# Designing a minibinder against a MaoC-like protein

The target was a MaoC-like domain-containing protein from Actinomycetes, possibly a single domain of it. Its site consisted mostly of loops, including T46–F48 and R85–P89, bordered by helical residues such as W42, G55 and Y56 and by D127 on a strand.

Target sequence: MFFEEFAVGQVYETKSHLLTAEDVTAFAAAHDPQPMHLDSDWAARTAFGGVIASGYQTMAIAWRLWVEAVMADHGRAGVSLTDARWHQPVYPGTEIRAKVTIEETRVTRRGFGLITMAFEVYAGDADLVLTFRTTGLLARAAERAD

Starting 72-residue binder: SPIREFAALFSEILATEEFVRKQAKKHGFEVVAKRPPSNGNADDIDSDAALLVRDPDTGEEVEIPYLDNVQY

The two are predicted to dock like this:
Amino acid sequence: MFFEEFAVGQVYETKSHLLTAEDVTAFAAAHDPQPMHLDSDWAARTAFGGVIASGYQTMAIAWRLWVEAVMADHGRAGVSLTDARWHQPVYPGTEIRAKVTIEETRVTRRGFGLITMAFEVYAGDADLVLTFRTTGLLARAAERAD
Amino acid sequence: SPIREFAALFSEILATEEFVRKQAKKHGFEVVAKRPPSNGNADDIDSDAALLVRDPDTGEEVEIPYLDNVQY
């Protein structure tokens, strides 16, 4: 989608992504090697009750789902990522999906379309697990002036 | 006691209010009060924010600390 297709107050829902136990282990071993993500015996002795996914992985999945749904060929740059809150742990074997609300649109001085996106990330049916805001630049369909 | 064993499950983790409430319900306990942070900032690692959790069968209560900003 080009910048001009976005308006403040629009809401988008992504497809779901199944988070496998194998992917949780692989990500954590490479990027977040903490007992809560890798040590099943330790995690079972806590209120988690089992290993949980890295919060970084949950955010990366939500962003990927958005890029695949909407931004694919017209993204230009990330500007900022703010206000991240991980509300609940995410367990292997759950489906992740995102609901994205457009909170700001404007044309920058350099001619890019700027959008601010509020993410609500769900695990399973209705468990809100992560919220964050990101601002990015997109190509404009009208960038070529006559 | 069962509720002290429940409290011990939180001794080595940080938890959000939403997660503590979910776990209390799952274990058959009741959240009966909330102590908001005395300085207004539950993001503060030194926050005194807690939920008061009761075993409805015995009346025994424990406090479970929470933070508004936990990175799981």
């Amino acid at each position: 989608m080009f910048f001009e297709e976005f308006a403040v107050g629009q809401v988008y829902e992504t497809k779901s992504h199944l988070l496998t136990a194998e992917d949780v282990t692989a990500f954590a071993a490479a990027h977040d090697p903490q007992p809560m993500h890798l040590d099943s015996d330790w995690a079972a002795r806590t209120a988690f009750g089992g290993v949980i996914a890295s919060g970084y992985q949950t955010m990366a999945i939500a962003w990927r789902l958005w890029v695949e749904a909407v931004m694919a060929d017209h993204g230009r740059a990330g500007v900022s990522l703010t206000d991240a809150r991980w509300h609940q742990p995410v367990y292997p074997g759950t489906e992740i999906r995102a609901k994205v609300t457009i909170e700001e649109t404007r044309v920058t001085r350099r001619g890019f379309g700027l959008i601010t996106m509020a993410f609500e990330v769900y695990a399973g049916d209705a468990d809100l697990v992560l919220t964050f805001r990101t601002t990015g630049l997109l190509a404009r369909a009208a960038e070529r002036a006559d | 006691s069962p509720i002290r064993e429940f409290a011990a499950l939180f001794s080595e983790i940080l938890a959000t209010e939403e997660f503590v409430r979910k776990q209390a319900k799952k274990h058959g306990f009741e959240v009966v009060a909330k102590r908001p942070p005395s300085n207004g900032n539950a993001d503060d690692i030194d926050s005194d924010a807690a939920l008061l959790v009761r075993d409805p069968d015995t009346g025994e209560e424990v406090e479970i600390p929470y933070l508004d900003n936990v990175q799981y």

All structures and effects on binding described here were computed, not measured. Each step mutated the binder and was compared with the best design so far.

## The binder's N-terminal region and C-terminal tail

Step 1 made E12L and L14I in the loop after the first helix. E12 had hydrogen-bonded to target W42, while L14 only grazed target F48. Binding was expected to change little, and neither mutation was kept. L12 packed against W42, perhaps trading a polar contact for a comparable nonpolar one, and I14 made no lasting contact.

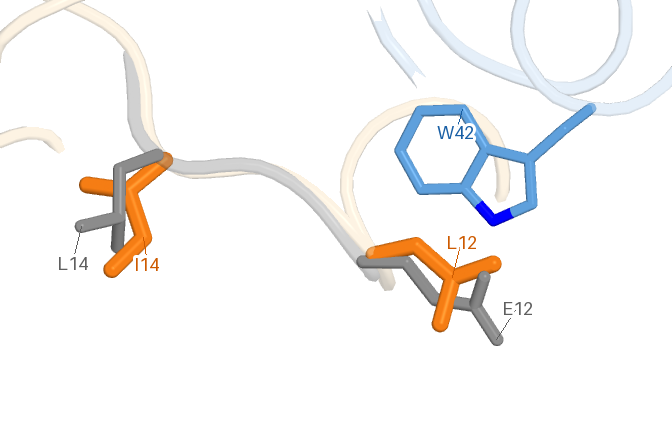
E12L and L14I with target W42, showing old side chains in gray, new ones in orange and target residues in blue. Each close-up shows one of several predicted models, with close polar atoms joined by dashes; the text follows the consensus of the predictions, so the two can differ.

Step 2 combined N69W and Y72M in the tail. N69 had brushed target A84 and R85. Y72 had nestled among target F48, I52, W86, Q88 and P89, with a backbone hydrogen bond to G55. The pair was expected to hurt badly and yielded no reliable bound structure. Methionine may have filled the tyrosine's pocket poorly, though the bulky tryptophan could also have been responsible.

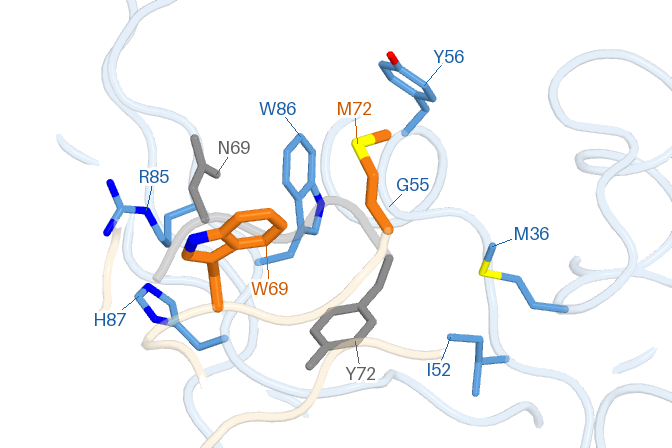
Y72M and N69W near target I52, G55 and W86.

Step 3 introduced L9I and I13V. Binder L9, in the first helix, had rested on target T46 and A47, and loop residue I13 on T46 and F48. These mutations were expected to hurt. Both replacements kept the same partners, including the backbone hydrogen bond from position 9 to A47, so the contacts did not explain the loss.

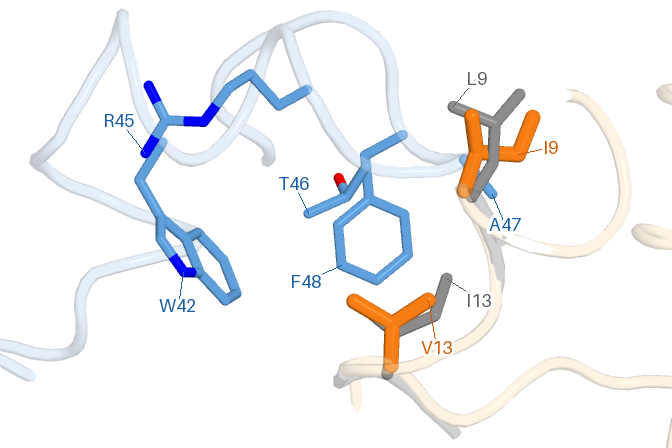
I13V and L9I beside target T46, A47 and F48.

Step 4 paired E12F with Q23L, replacing the glutamate bonded to target W42 and a second-helix glutamine that skimmed target A47. Binding was expected to suffer greatly, and the binder could not be placed with confidence. Since leucine had been tolerated at position 12, any fault there probably involved the ring's bulk rather than the missing hydrogen bond.

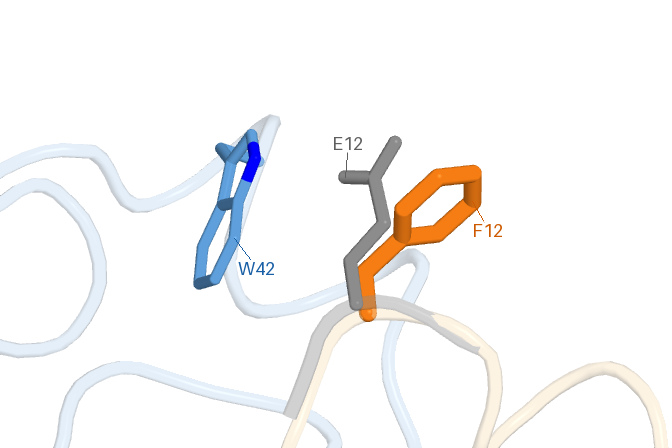
E12F next to target W42.

Step 5 made I13L and E18D. I13 had leaned on target T46 and F48, and E18, in the second helix, had lightly touched target H87. The combination was expected to hurt. L13 contacted A47 instead of T46, and D18 bonded to target Q88 through the backbone, while binder K22 lost its hydrogen bond to Q88. Either rearrangement might have been costly.

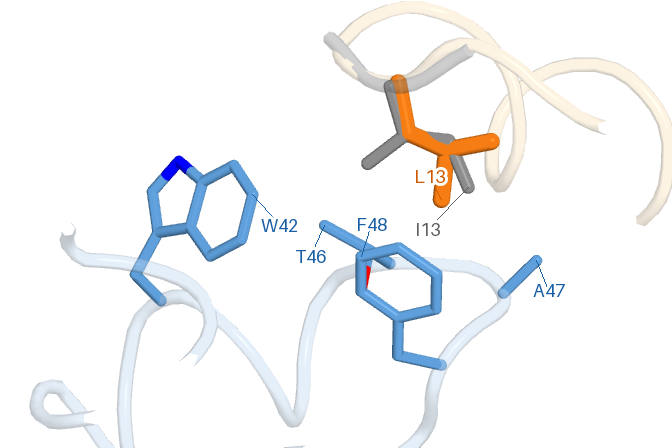
I13L with target W42, T46, A47 and F48.

Step 6 tried Q23R, at the fringe of target A47, with Y72L, in the pocket lined by target F48, I52 and W86. A large loss of binding was expected. No dependable complex emerged, consistent with an aliphatic side chain being a poor substitute for tyrosine, although the arginine's effect was not separated.

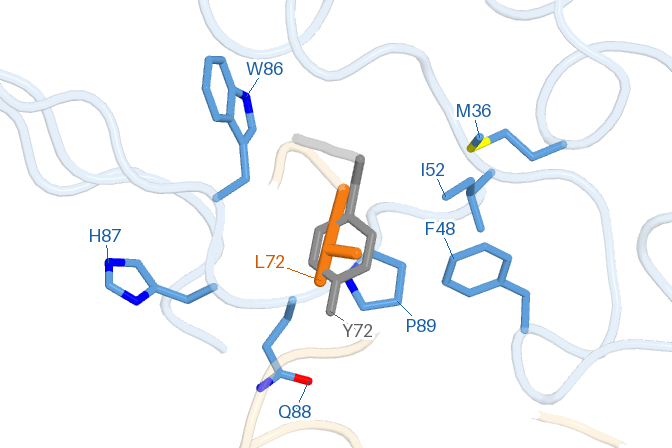
Y72L among target F48, I52, W86 and P89.

## The surface around target Y56 and W86

Step 7 introduced N41D and Q71I. Binder loop residue N41 had no persistent target contact, whereas Q71 lay against target Y56 and W86 and hydrogen-bonded to Y56. The pair was expected to make little difference and was not kept. I71 retained the aromatic packing without the hydrogen bond. Binder N69 gained bonds to the target backbone at A84 and W86, but binder D43 lost its salt bridge to target R85, so gains and losses may have cancelled.

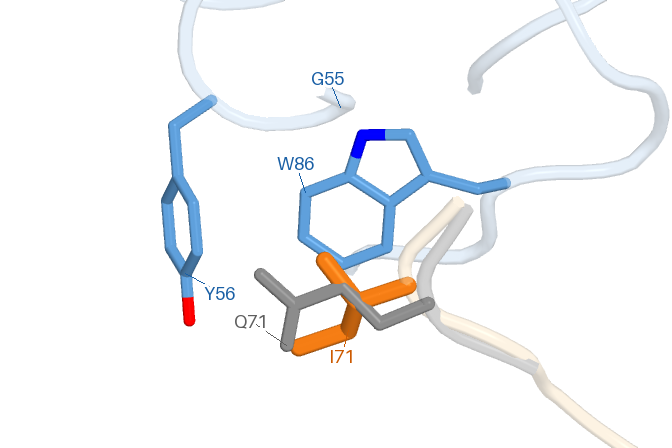
Q71I against target G55, Y56 and W86.

Step 8 again replaced the glutamine on target Y56 and W86 with Q71I, now alongside V70L, whose valine had only grazed W86. This pairing was expected to help, and it became the best design so far. I71 packed on both rings, L70 remained peripheral, and binder I13 gained contact with target A47. A nonpolar side chain plausibly suited the aromatic surface, but step 7 suggested that the benefit depended on the accompanying mutation.

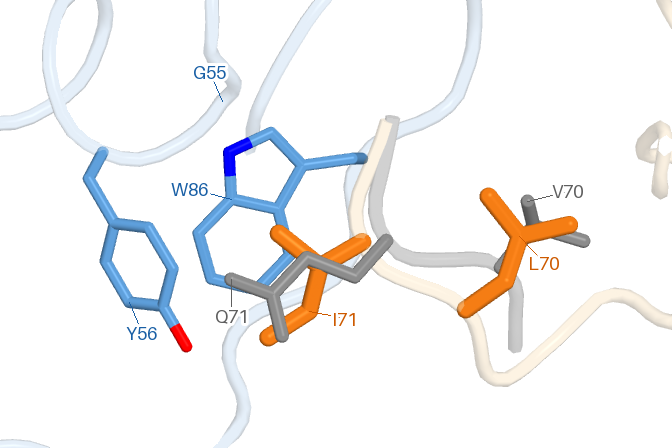
Q71I and V70L with target G55, Y56 and W86.

Step 9 combined F19M and I71Y. F19, in the binder's second helix, had covered target A47, F48 and P89, and I71 had sat on Y56 and W86. The mutations were expected to hurt severely, leaving the binding position uncertain. Removing a ring at 19 or crowding one in at 71 could each have spoiled the fit.

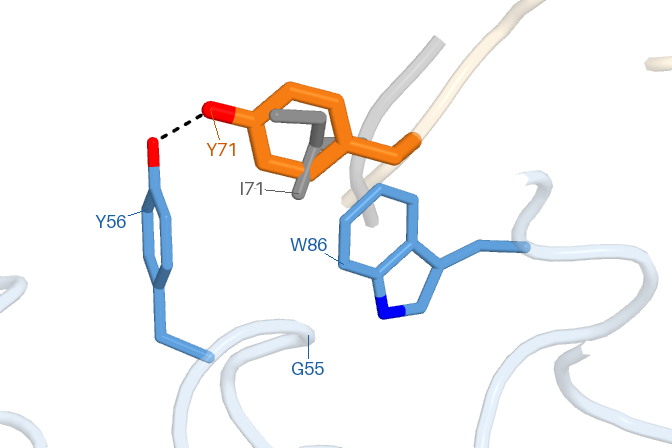
I71Y beside target G55, Y56 and W86.

## Packing around target A47 and F48

Step 10 made I13A and L52M. I13 by then touched target W42, T46, A47 and F48, while L52, on a binder strand, had no regular target contact. The pair was expected to hurt. M52 likewise made none, and A13 reached only T46 and F48, suggesting that alanine was too small to cover the patch.

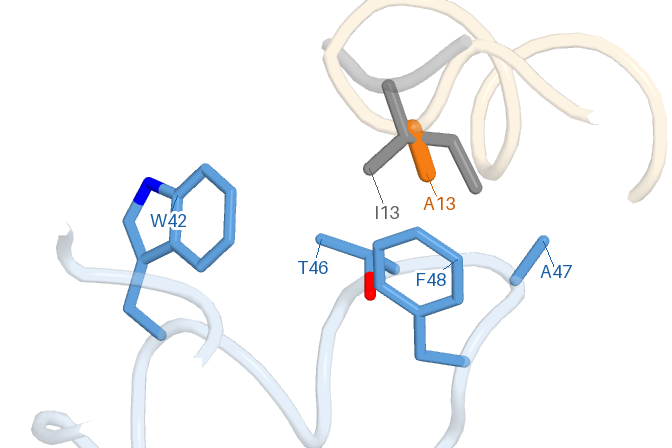
I13A with target W42, T46, A47 and F48.

Step 11 introduced F10Y, where the first helix met target A47, and D68L, at a tail residue that skirted target R85. Weaker binding was expected. Both positions kept those contacts, but binder D43 lost its salt bridge to R85. That loss had been tolerated in step 7, so the cause remained unclear.

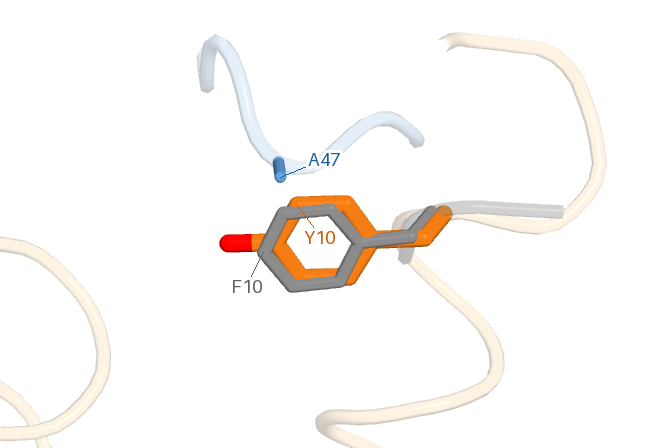
F10Y against target A47.

Step 12 exchanged aromatics with F19Y and Y72F, at binder residues that both packed on target F48 and P89. Though conservative, the swap was expected to hurt greatly, and no trustworthy bound arrangement was found. An added hydroxyl may have been unwelcome on the nonpolar surface under position 19, or the one removed from position 72 may have mattered.

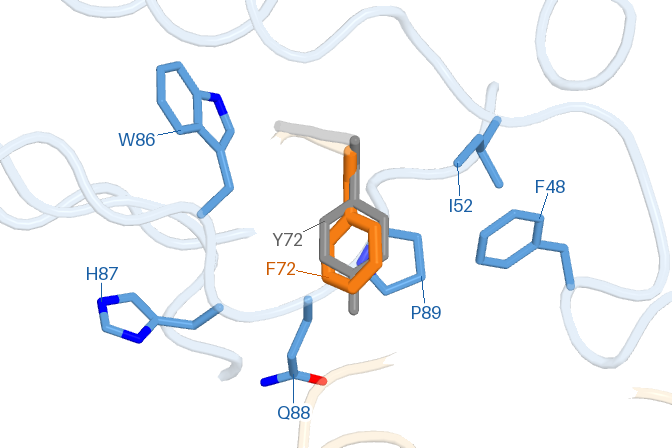
Y72F among target F48, I52, W86 and P89.

Step 13 paired I13F, on the target patch spanning W42 and T46–F48, with Y72L in the neighboring pocket. This was expected to be very damaging, and the complex could not be modelled reliably. Phenylalanine may have overfilled position 13, but the loss of Y72 was a feature shared with steps 2, 6 and 12.

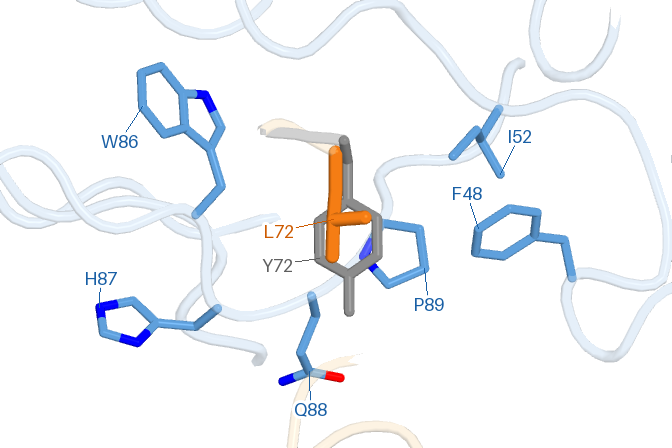
Y72L laid onto the earlier design's pose, with target F48, I52, W86 and P89.

## The polar edge from target R85 to Q88

Step 14 made E12P and E18S. E12 had hydrogen-bonded to target W42, and E18 now lay against target Q88 and bonded to it. The mutations were expected to help, and both were carried forward. P12 packed on target T46, while S18 hydrogen-bonded to Q88 and the backbone of H87. Proline may have stiffened the loop, and the short, neutral serine may have fitted closer to the target, but neither was tested alone.

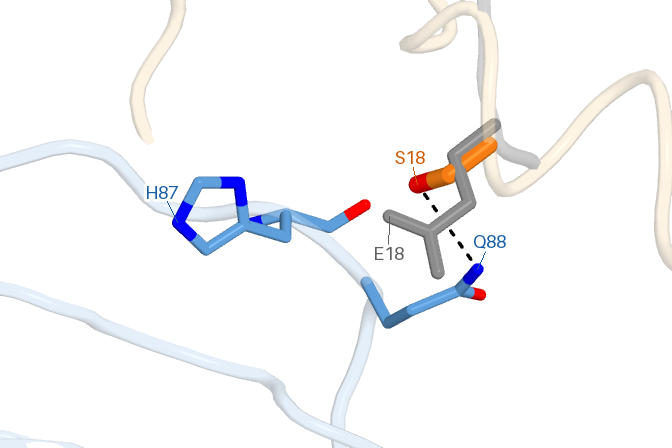
E18S with target H87 and Q88.

Step 15 introduced N41S and D43S in one binder loop. N41 had no stable target contact, and D43 formed the salt bridge with target R85. The expected effect was negligible, so the best design so far stood. Neither serine engaged the target, implying that the bridge contributed little.

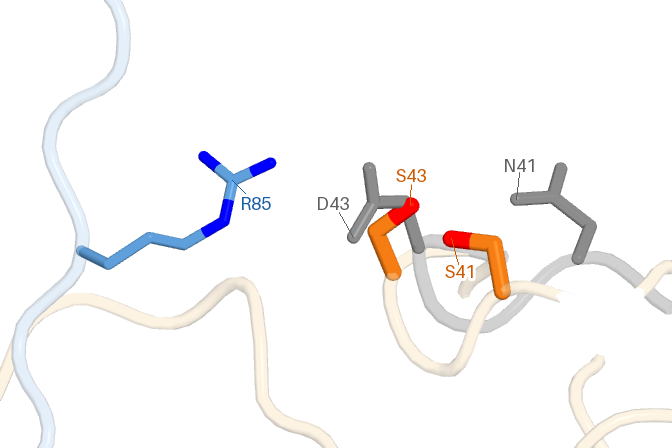
D43S and N41S near target R85.

Step 16 combined S18T and L67K. S18 had bonded to target H87 and Q88, whereas loop residue L67 made no consistent target contact. The pair was expected to help and was kept. T18 packed on Q88 in place of the serine's hydrogen bonds, binder K22 gained a hydrogen bond to Q88, and K67 remained unengaged. Threonine's methyl group may have improved the fit, or lysine may have helped indirectly.

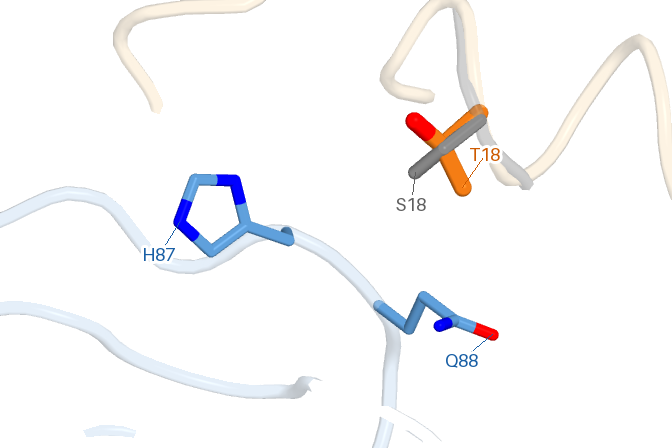
S18T beside target H87 and Q88.

## The resulting interface

The best design overall carried E12P, E18T, L67K, V70L and Q71I. It was expected to bind far better than the starting design, and its interface was predicted with confidence.

Final binder: SPIREFAALFSPILATETFVRKQAKKHGFEVVAKRPPSNGNADDIDSDAALLVRDPDTGEEVEIPYKDNLIY

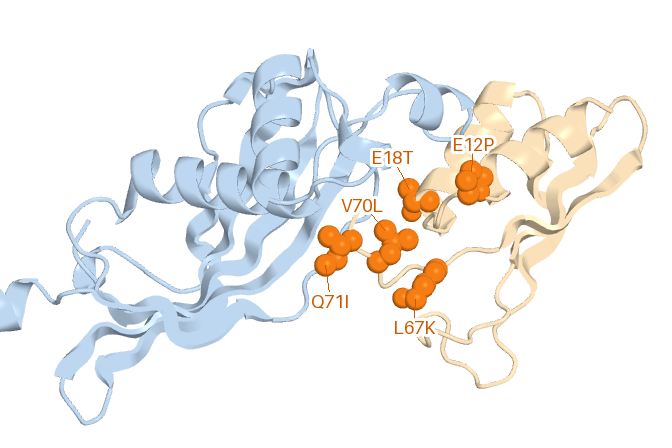
The whole final complex, with the target in pale blue, the binder in pale orange and side chains that differ from the start as orange spheres.

The predictions favored a largely nonpolar core. Binder Y72 occupied the pocket formed by target F48, I52, W86, Q88 and P89, with F19 on A47, F48 and P89. Binder L9, F10 and I13 covered the target's T46–F48 loop, and I71 lay on G55, Y56 and W86, favored together with L70. At the rim, compact, uncharged residues did well: proline at 12 and serine or threonine at 18. Binder T16 bonded to the backbone of target H87, and K22 to Q88 and D127, though neither was varied. The D43 salt bridge appeared dispensable.

The predictions argued against replacing Y72, F19 or I13, even with close relatives, and against aromatic rings at 12 or 71. Because mutations always came in pairs, these preferences were inferences, best supported at Y72 and I13, where every variant tried was expected to hurt.